# Substitutions in a minibinder against a bacterial DUF1398 domain-containing protein

The binder covered a patch on a bacterial DUF1398 domain-containing protein formed mainly by two helices and their connecting loop. Alanines and leucines lay among several glutamines there, with a few charged residues nearby.

Target sequence: MDDRTRAIIVSAFEASSQGRIHFGDMIGQLMQARVESYHVDYRAGRATCYLPDGDTLDVGVELPPRGIADTFDAEALRAAIRGAQQGQLMYPQFKQLSQAAGCCSYTVWIAGRHVTYAGRHGDTHVERFPD

Starting binder, 94 residues: MTEKEEKELIKKFGKVVSNRMDFSTENMRILKKLLLMGVRYLNNPEKFPEKFRKKLLKILKKGVKAKTKEDFKEVFKLAKELYKEFIEIKKANQ

This is the structural model for those sequences.
């Protein structure tokens, strides 16, 4: 992986974590770096980006989270997702609400234009990108 | 209050929730529920009675202006009471 691609990815995750960009901006930057998908694991504090050529990049995404609910509340999670898509929430607030809704990890399928969210017991919720 | 002002209020309260991790687990849950009610209101304002909207916005303003843990005691109380109304509104909308 060349240094320019790595820098774009790291910068996008930093901006998102600091609440400086919303979801659509982050996706645009990751598309520029040719990221096809990424997986966020809240408990591991890690995001892994996947590129078409088989390259991967791990990015640290915060200290281990606190307060991931045991039960999965898909309705609450969907509300948080829509708030983030509409610019009402930046990522730091989305992270808090998604964890409170029981989300422990998610995969953003940039090429597939959807996100799969997972709970602590394997419940899932799929949300498509807005058009 | 305009839609733009309501959106800004909820964004400010979101920062309070993200920055104030010094409360108990239960009290942090209450703050997160209040934030979620704000987001749900902005997504579908027409689903909420005027009296609910007025209470919600007033509590959010108190939360944004609060500085000390003592200031937040009223916010926690009012948010818990409002959440009970929120649940009844959800049932009525089904």
């Amino acid at each position: 992986m060349d240094d320019r691609t790595r820098a774009i990815i790291v910068s996008a995750f930093e901006a998102s974590s600091q609440g400086r960009i919303h979801f659509g901006d982050m996706i645009g930057q990751l598309m520029q770096a040719r990221v096809e998908s990424y997986h966020v694991d809240y408990r591991a504090g890690r995001a892994t980006c996947y590129l078409p050529d088989g390259d991967t990049l791990d990015v640290g995404v915060e200290l281990p989270p606190r307060g991931i609910a045991d039960t999965f509340d898909a309705e609450a999670l969907r509300a948080a997702i829509r708030g983030a898509q509409q610019g009402q929430l930046m990522y730091p607030q989305f992270k808090q609400l998604s964890q409170a809704a029981g989300c422990c990890s998610y995969t953003v399928w940039i090429a597939g234009r959807h996100v799969t969210y997972a709970g602590r017991h394997g419940d899932t919720h799929v949300e498509r990108f807005p058009d | 209050m305009t839609e733009k002002e309501e959106k800004e209020l909820i964004k400010k309260f979101g920062k309070v929730v993200s920055n104030r991790m010094d409360f108990s687990t239960e009290n942090m849950r209450i703050l997160k529920k209040l934030l979620l009610m704000g987001v749900r209101y902005l997504n579908n304002p027409e689903k909420f009675p005027e009296k609910f909207r007025k209470k919600l916005l007033k509590i959010l303003k108190k939360g944004v202006k609060a500085k000390t843990k003592e200031d937040f005691k009223e916010v926690f109380k009012l948010a818990k009471e409002l959440y009970k109304e929120f649940i009844e509104i959800k049932k009525a909308n089904q």

All structures and effects on binding described here were computed, and none was measured experimentally. Each variant carried substitutions in the binder and was compared with the current lead, initially the starting design.

## Leu35 to Arg

Leu35, in the binder's second helix, rested against target Leu89 and Leu97. The Arg mutant looked like a large step backward in predicted binding. It could not be placed reliably on the target, probably because a charged group was poorly suited to these nonpolar neighbors.

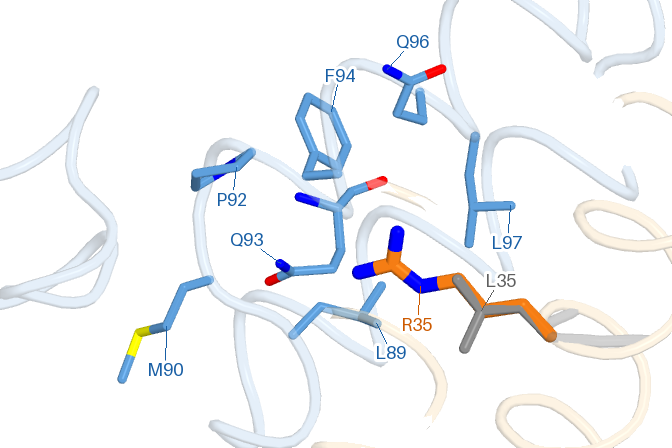
Leu35 to Arg overlaid on the earlier pose, with the old side chain gray, the new one orange and target residues, including Leu89 and Leu97, blue. The close-ups each come from a single predicted structure, whose polar contacts are dashed; a bond that most other predictions lack is treated as absent in the text.

## Arg40 to Ile

Arg40, in helix 2, touched target Ala79 and Glu75, forming a salt bridge and a backbone hydrogen bond with the latter. The computed verdict on Ile was essentially unchanged binding. Ile40 kept only the Ala79 contact, while the backbone of binder Met21 gained a hydrogen bond to target Arg66. The links from Arg40 to Glu75 seemed dispensable, but the substitution was not adopted.

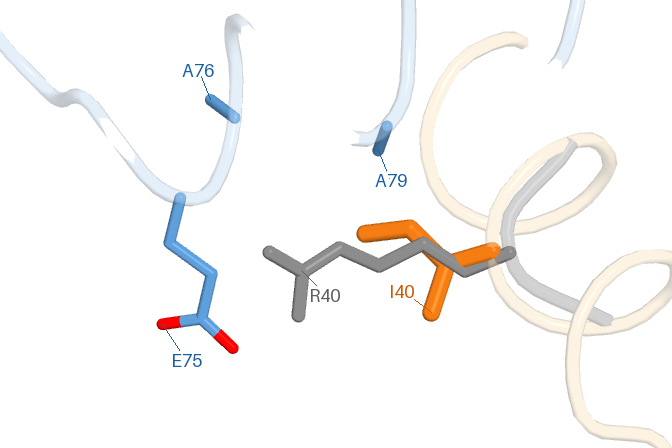
Arg40 to Ile beside target Glu75, Ala76 and Ala79.

## Asn43 to Gln

Asn43, in helix 2, hydrogen-bonded to target Gln88. With Gln in its place, predicted binding rose, and this variant became the current lead. Gln43 kept that bond, added one to the backbone of target Ala79 and leaned on Arg82, although binder Arg40 lost its bond to the target backbone. The extra methylene presumably let the amide reach both partners.

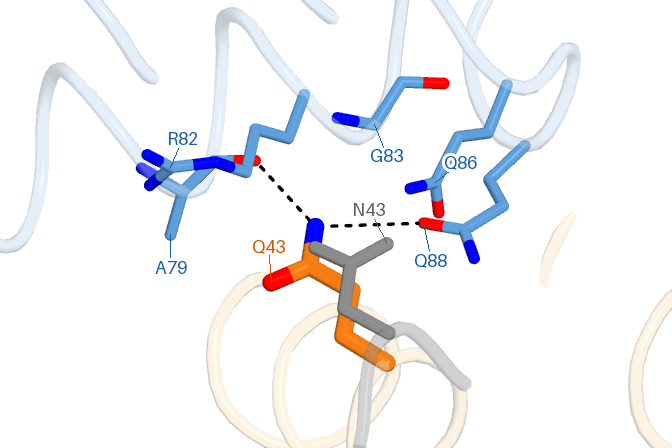
Asn43 to Gln with target Ala79, Arg82 and Gln88.

## Arg40 to Glu

In the current lead, Arg40 still paired with target Glu75 and touched Ala79. The Glu variant's modeled grip was not appreciably tighter or looser, and Arg was retained. Glu40 contacted only Ala79. Tolerance of even a reversed charge suggested that this salt bridge contributed little, as is common for ion pairs exposed to water.

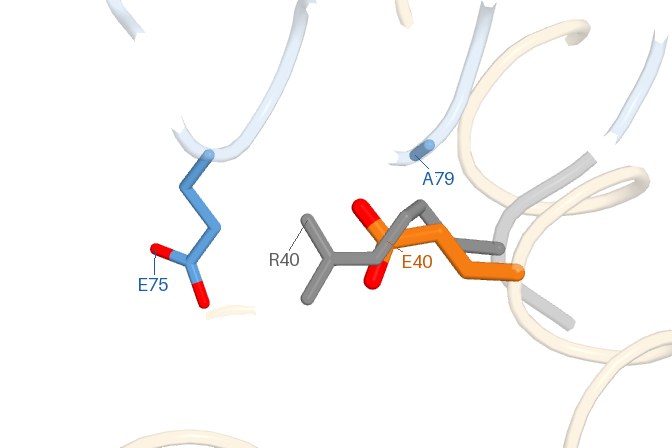
Arg40 to Glu near target Glu75 and Ala79.

## Lys11 to Leu

Lys11, in helix 1, only grazed target Gly87 and Gln88. The Leu mutant looked like an improvement in the predictions and was carried forward with Gln43. Leu11 settled against target Gln88 and Leu89, while binder Lys32 lost its hydrogen bond to target Gln96. Closer nonpolar packing against the loop probably outweighed that loss.

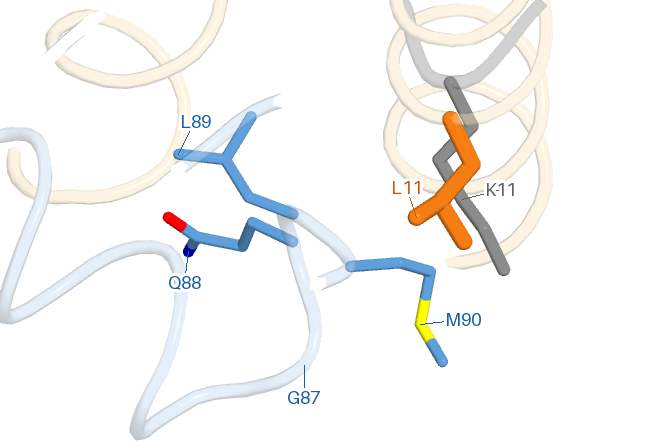
Lys11 to Leu beside target Gly87, Gln88 and Leu89.

## Val17 to Ala and Gln43 to Tyr

Val17, in helix 1, brushed target Gln96, and Gln43 bridged the target's Ala79 backbone and Gln88. The verdict on Ala17 with Tyr43 was greatly reduced predicted binding, and the pair was set aside. No dependable arrangement of the complex emerged. A bulky ring may have been unable to replace the bridging amide, but the two effects were not separated.

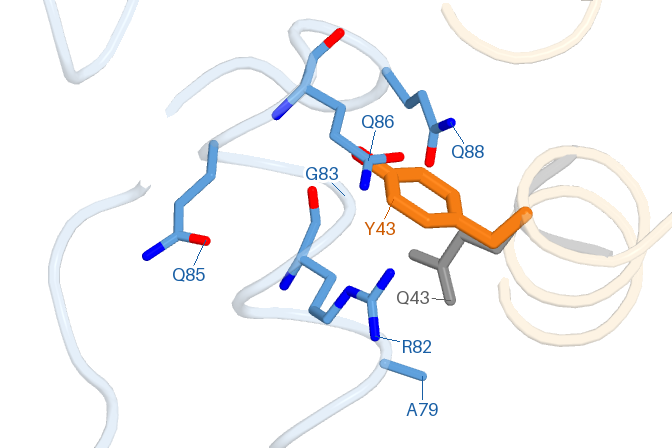
Gln43 to Tyr overlaid on the earlier pose, near target Ala79, Arg82 and Gln88.

## Leu11 to Thr and Met21 to Tyr

Leu11 lay against target Gln88 and Leu89, and Met21, in a binder loop, hydrogen-bonded through its backbone to target Arg66. Given Thr11 and Tyr21, predicted binding dropped sharply, so neither was kept. Thr11 scarcely reached Gln88, and Tyr21 held no consistent contact. Elsewhere, binder Ser18 and Lys32 gained hydrogen bonds, but contacts with target Gln93 and Leu97 were lost. Either the smaller, more polar threonine or the altered loop could have been responsible.

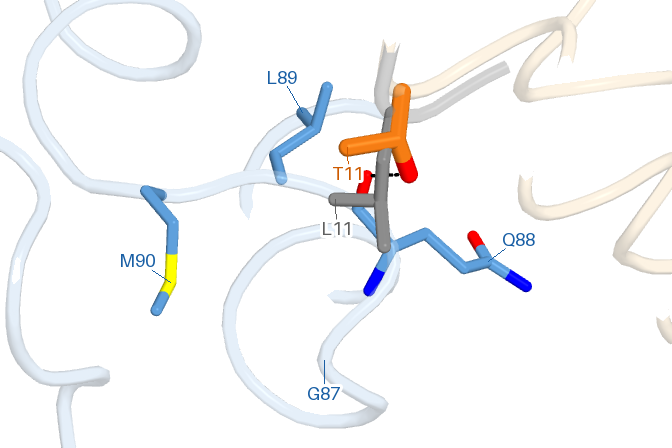
Leu11 to Thr with target Gln88 and Leu89.

## Lys7 to Thr and Met28 to Tyr

Lys7, in helix 1, hydrogen-bonded to the backbone of target Gln86 and ran along Gly87 and Gln88. Met28, in helix 2, lightly touched target Gln96. With Thr7 and Tyr28, the modeled grip was far looser, and the current lead stood. The binder's placement became uncertain. Threonine was perhaps too short to reach Gln86, although the tyrosine may also have interfered.

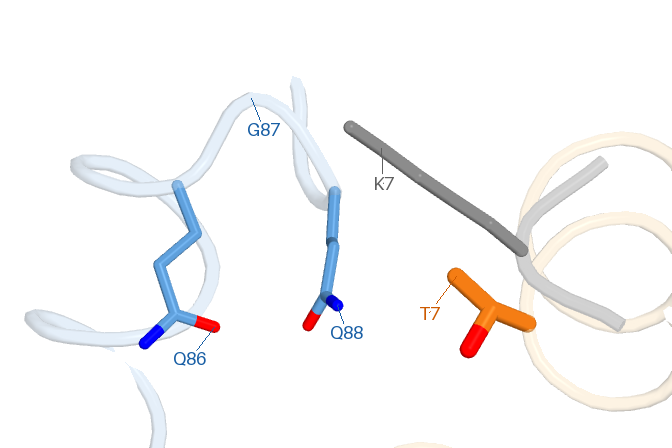
Lys7 to Thr near target Gln86, Gly87 and Gln88.

## Val39 to Ser and Lys90 to Met

Val39, in helix 2, contacted target Leu89, and Lys90, in helix 4, formed a salt bridge with target Glu75. The mutant with Ser39 and Met90 looked like a major predicted setback and was discarded. Its bound position was unresolved. The loss of nonpolar packing, of the ion pair or of both could have explained this.

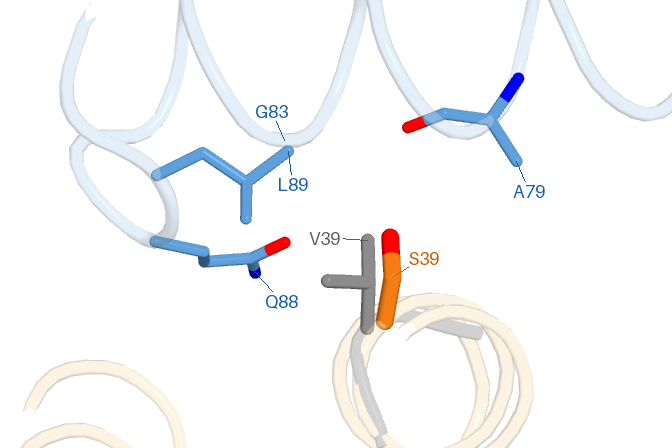
Val39 to Ser overlaid on the earlier pose, with target Ala79, Gly83 and Leu89.

## Lys7 to Leu

Lys7, which reached along the target loop to the Gln86 backbone, was next replaced alone. The computed verdict on Leu was much weaker binding, and Lys stayed. No reliable complex was obtained. Leucine's side chain cannot donate a hydrogen bond, so the result suggested a need for lysine's long reach and terminal amine, consistent with the earlier Thr7 variant.

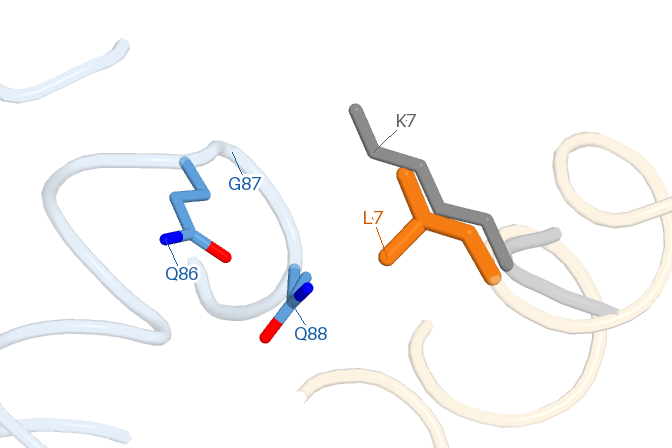
Lys7 to Leu overlaid on the earlier pose, beside target Gln86, Gly87 and Gln88.

## Val39 to Glu

Val39 presented a small nonpolar surface to target Leu89. With Glu there, expected binding fell steeply, and Val was retained. The binder found no well-defined position. Burying a carboxylate against leucine was probably costly, and a preference for nonpolar contact also fitted the Ser39 variant.

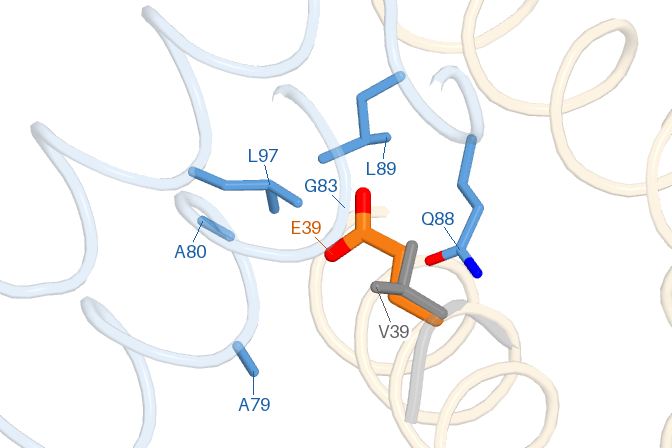
Val39 to Glu overlaid on the earlier pose, among target Ala79, Gly83 and Leu89.

## Leu35 to Val and Val39 to Ile

Leu35 nestled against target Leu89, Gln93 and Leu97, and Val39 shared the Leu89 contact. The variant with Val35 and Ile39 had a far looser predicted grip and was not adopted. Ile39 still met Leu89, but Val35 only skimmed the two leucines, and binder Met21 lost its bond to target Arg66. Shortening residue 35 was a plausible cause, though added bulk at 39 could not be excluded. Nonpolar character alone appeared insufficient.

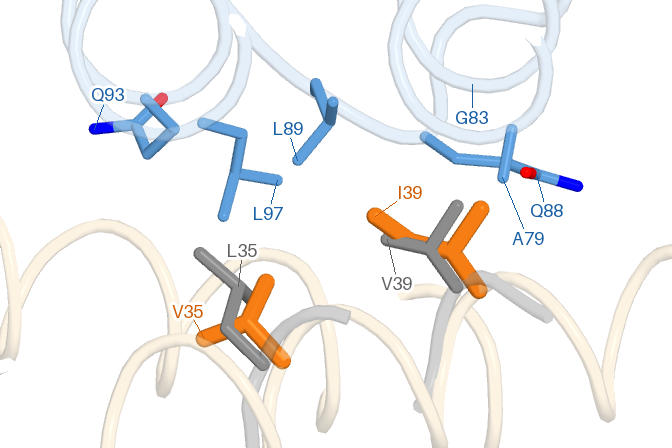
Leu35 to Val and Val39 to Ile with target Leu89, Gln93 and Leu97.

## Leu36 to Arg

Leu36, in helix 2, covered target Ala76. The Arg mutant looked much worse in the predictions, leaving the current lead in place. No trustworthy binding geometry resulted. As at position 35, a long, charged side chain probably suited the nonpolar surface poorly.

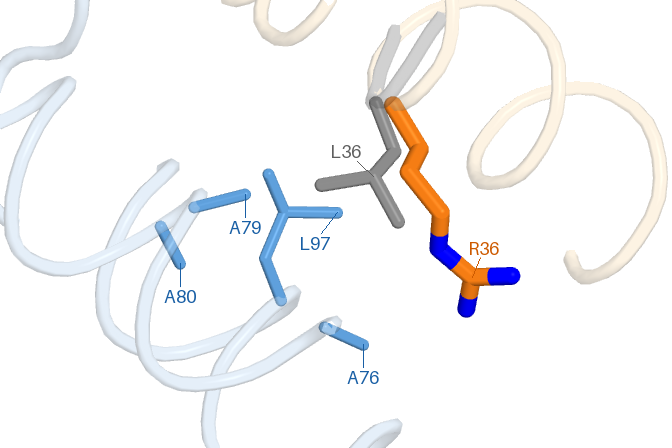
Leu36 to Arg overlaid on the earlier pose, near target Ala76, Ala80 and Leu97.

## Gln43 to His

Gln43 hydrogen-bonded to the target's Ala79 backbone and to Gln88. The verdict on His was a large loss of modeled binding, so Gln remained. The complex was too uncertain to assign contacts. Together with the Asn and Tyr variants, this suggested that neither a shorter amide nor a rigid ring could match glutamine's bonding geometry.

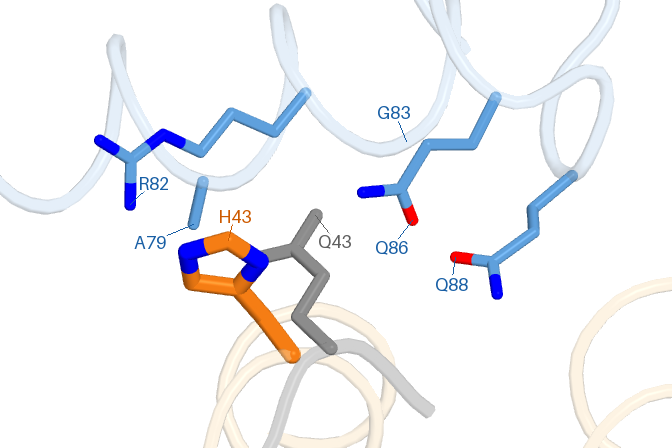
Gln43 to His beside target Ala79, Arg82 and Gln88.

## Ile10 to Val and Ser18 to Thr

In helix 1, Ile10 made marginal contact with target Gln88, and Ser18 hydrogen-bonded to target Gln93. Given Val10 and Thr18, predicted binding rose, and both entered the current lead. Val10 remained peripheral, whereas Thr18 kept the hydrogen bond and also pressed against target Pro92 and Gln93. Binder Lys32 regained its bond to target Gln96. Threonine's added methyl group offered a plausible explanation, but neither substitution was tested alone.

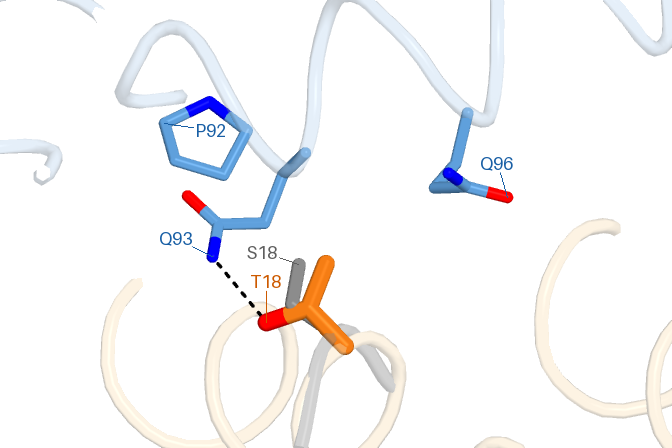
Ser18 to Thr with target Pro92, Gln93 and Gln96.

## Leu11 to Tyr and Met21 to Arg

Leu11 contacted target Gln88 and Leu89, while Met21 lay against target Gln96 and bonded through its backbone to Arg66. With Tyr11 and Arg21, the computed grip was much looser, and both were rejected. Tyr11 met target Met90 instead, Arg21 hardly reached Arg66, and binder Lys7 lost contact with target Gly87. The ring may have been too large for leucine's site, or the two arginines may have repelled each other.

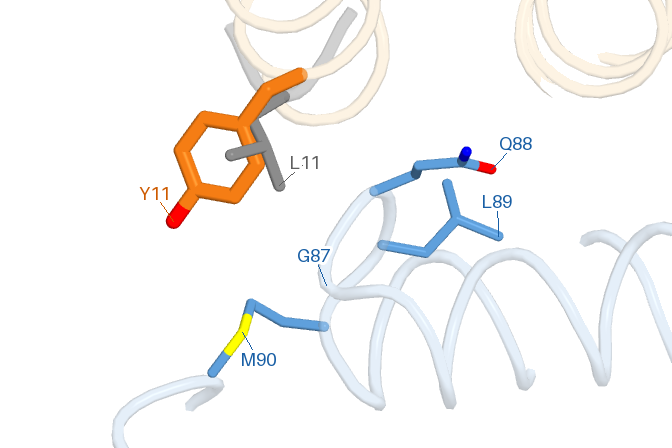
Leu11 to Tyr near target Gln88, Leu89 and Met90.

## The final design

The best design combined Ile10 to Val, Lys11 to Leu, Ser18 to Thr and Asn43 to Gln. It was predicted to bind far better than the starting design, and its interface was modeled with confidence.

Final sequence: MTEKEEKELVLKFGKVVTNRMDFSTENMRILKKLLLMGVRYLQNPEKFPEKFRKKLLKILKKGVKAKTKEDFKEVFKLAKELYKEFIEIKKANQ

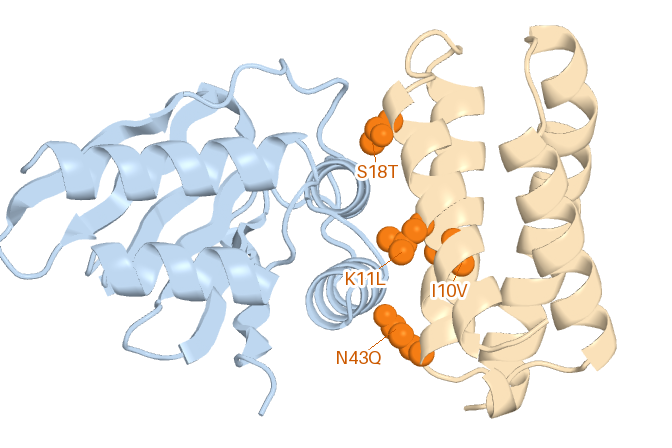
The final complex, with the target pale blue, the binder pale orange and side chains that differ from the start as orange spheres.

## What the predictions favored

The predictions favored closely fitted nonpolar side chains on binder helix 2: Leu35 against target Leu89 and Leu97, Leu36 over Ala76, and Val39 beside Leu89. Introducing charge at any of these positions was strongly disfavored, as was resizing 35 and 39 together.

Around this core, the preferred binder residues were Lys7, reaching the backbone of target Gln86, Leu11, covering target Gln88 and Leu89, and Gln43, bridging target Ala79 and Gln88. Thr18, favored alongside Val10, supplied both a hydrogen bond and packing at target Gln93. Position 40 was permissive despite its salt bridge. The models argued against shorter, uncharged side chains at 7 and rings at 43 and, on the evidence of paired substitutions only, against Thr or Tyr at 11 and Tyr or Arg at 21.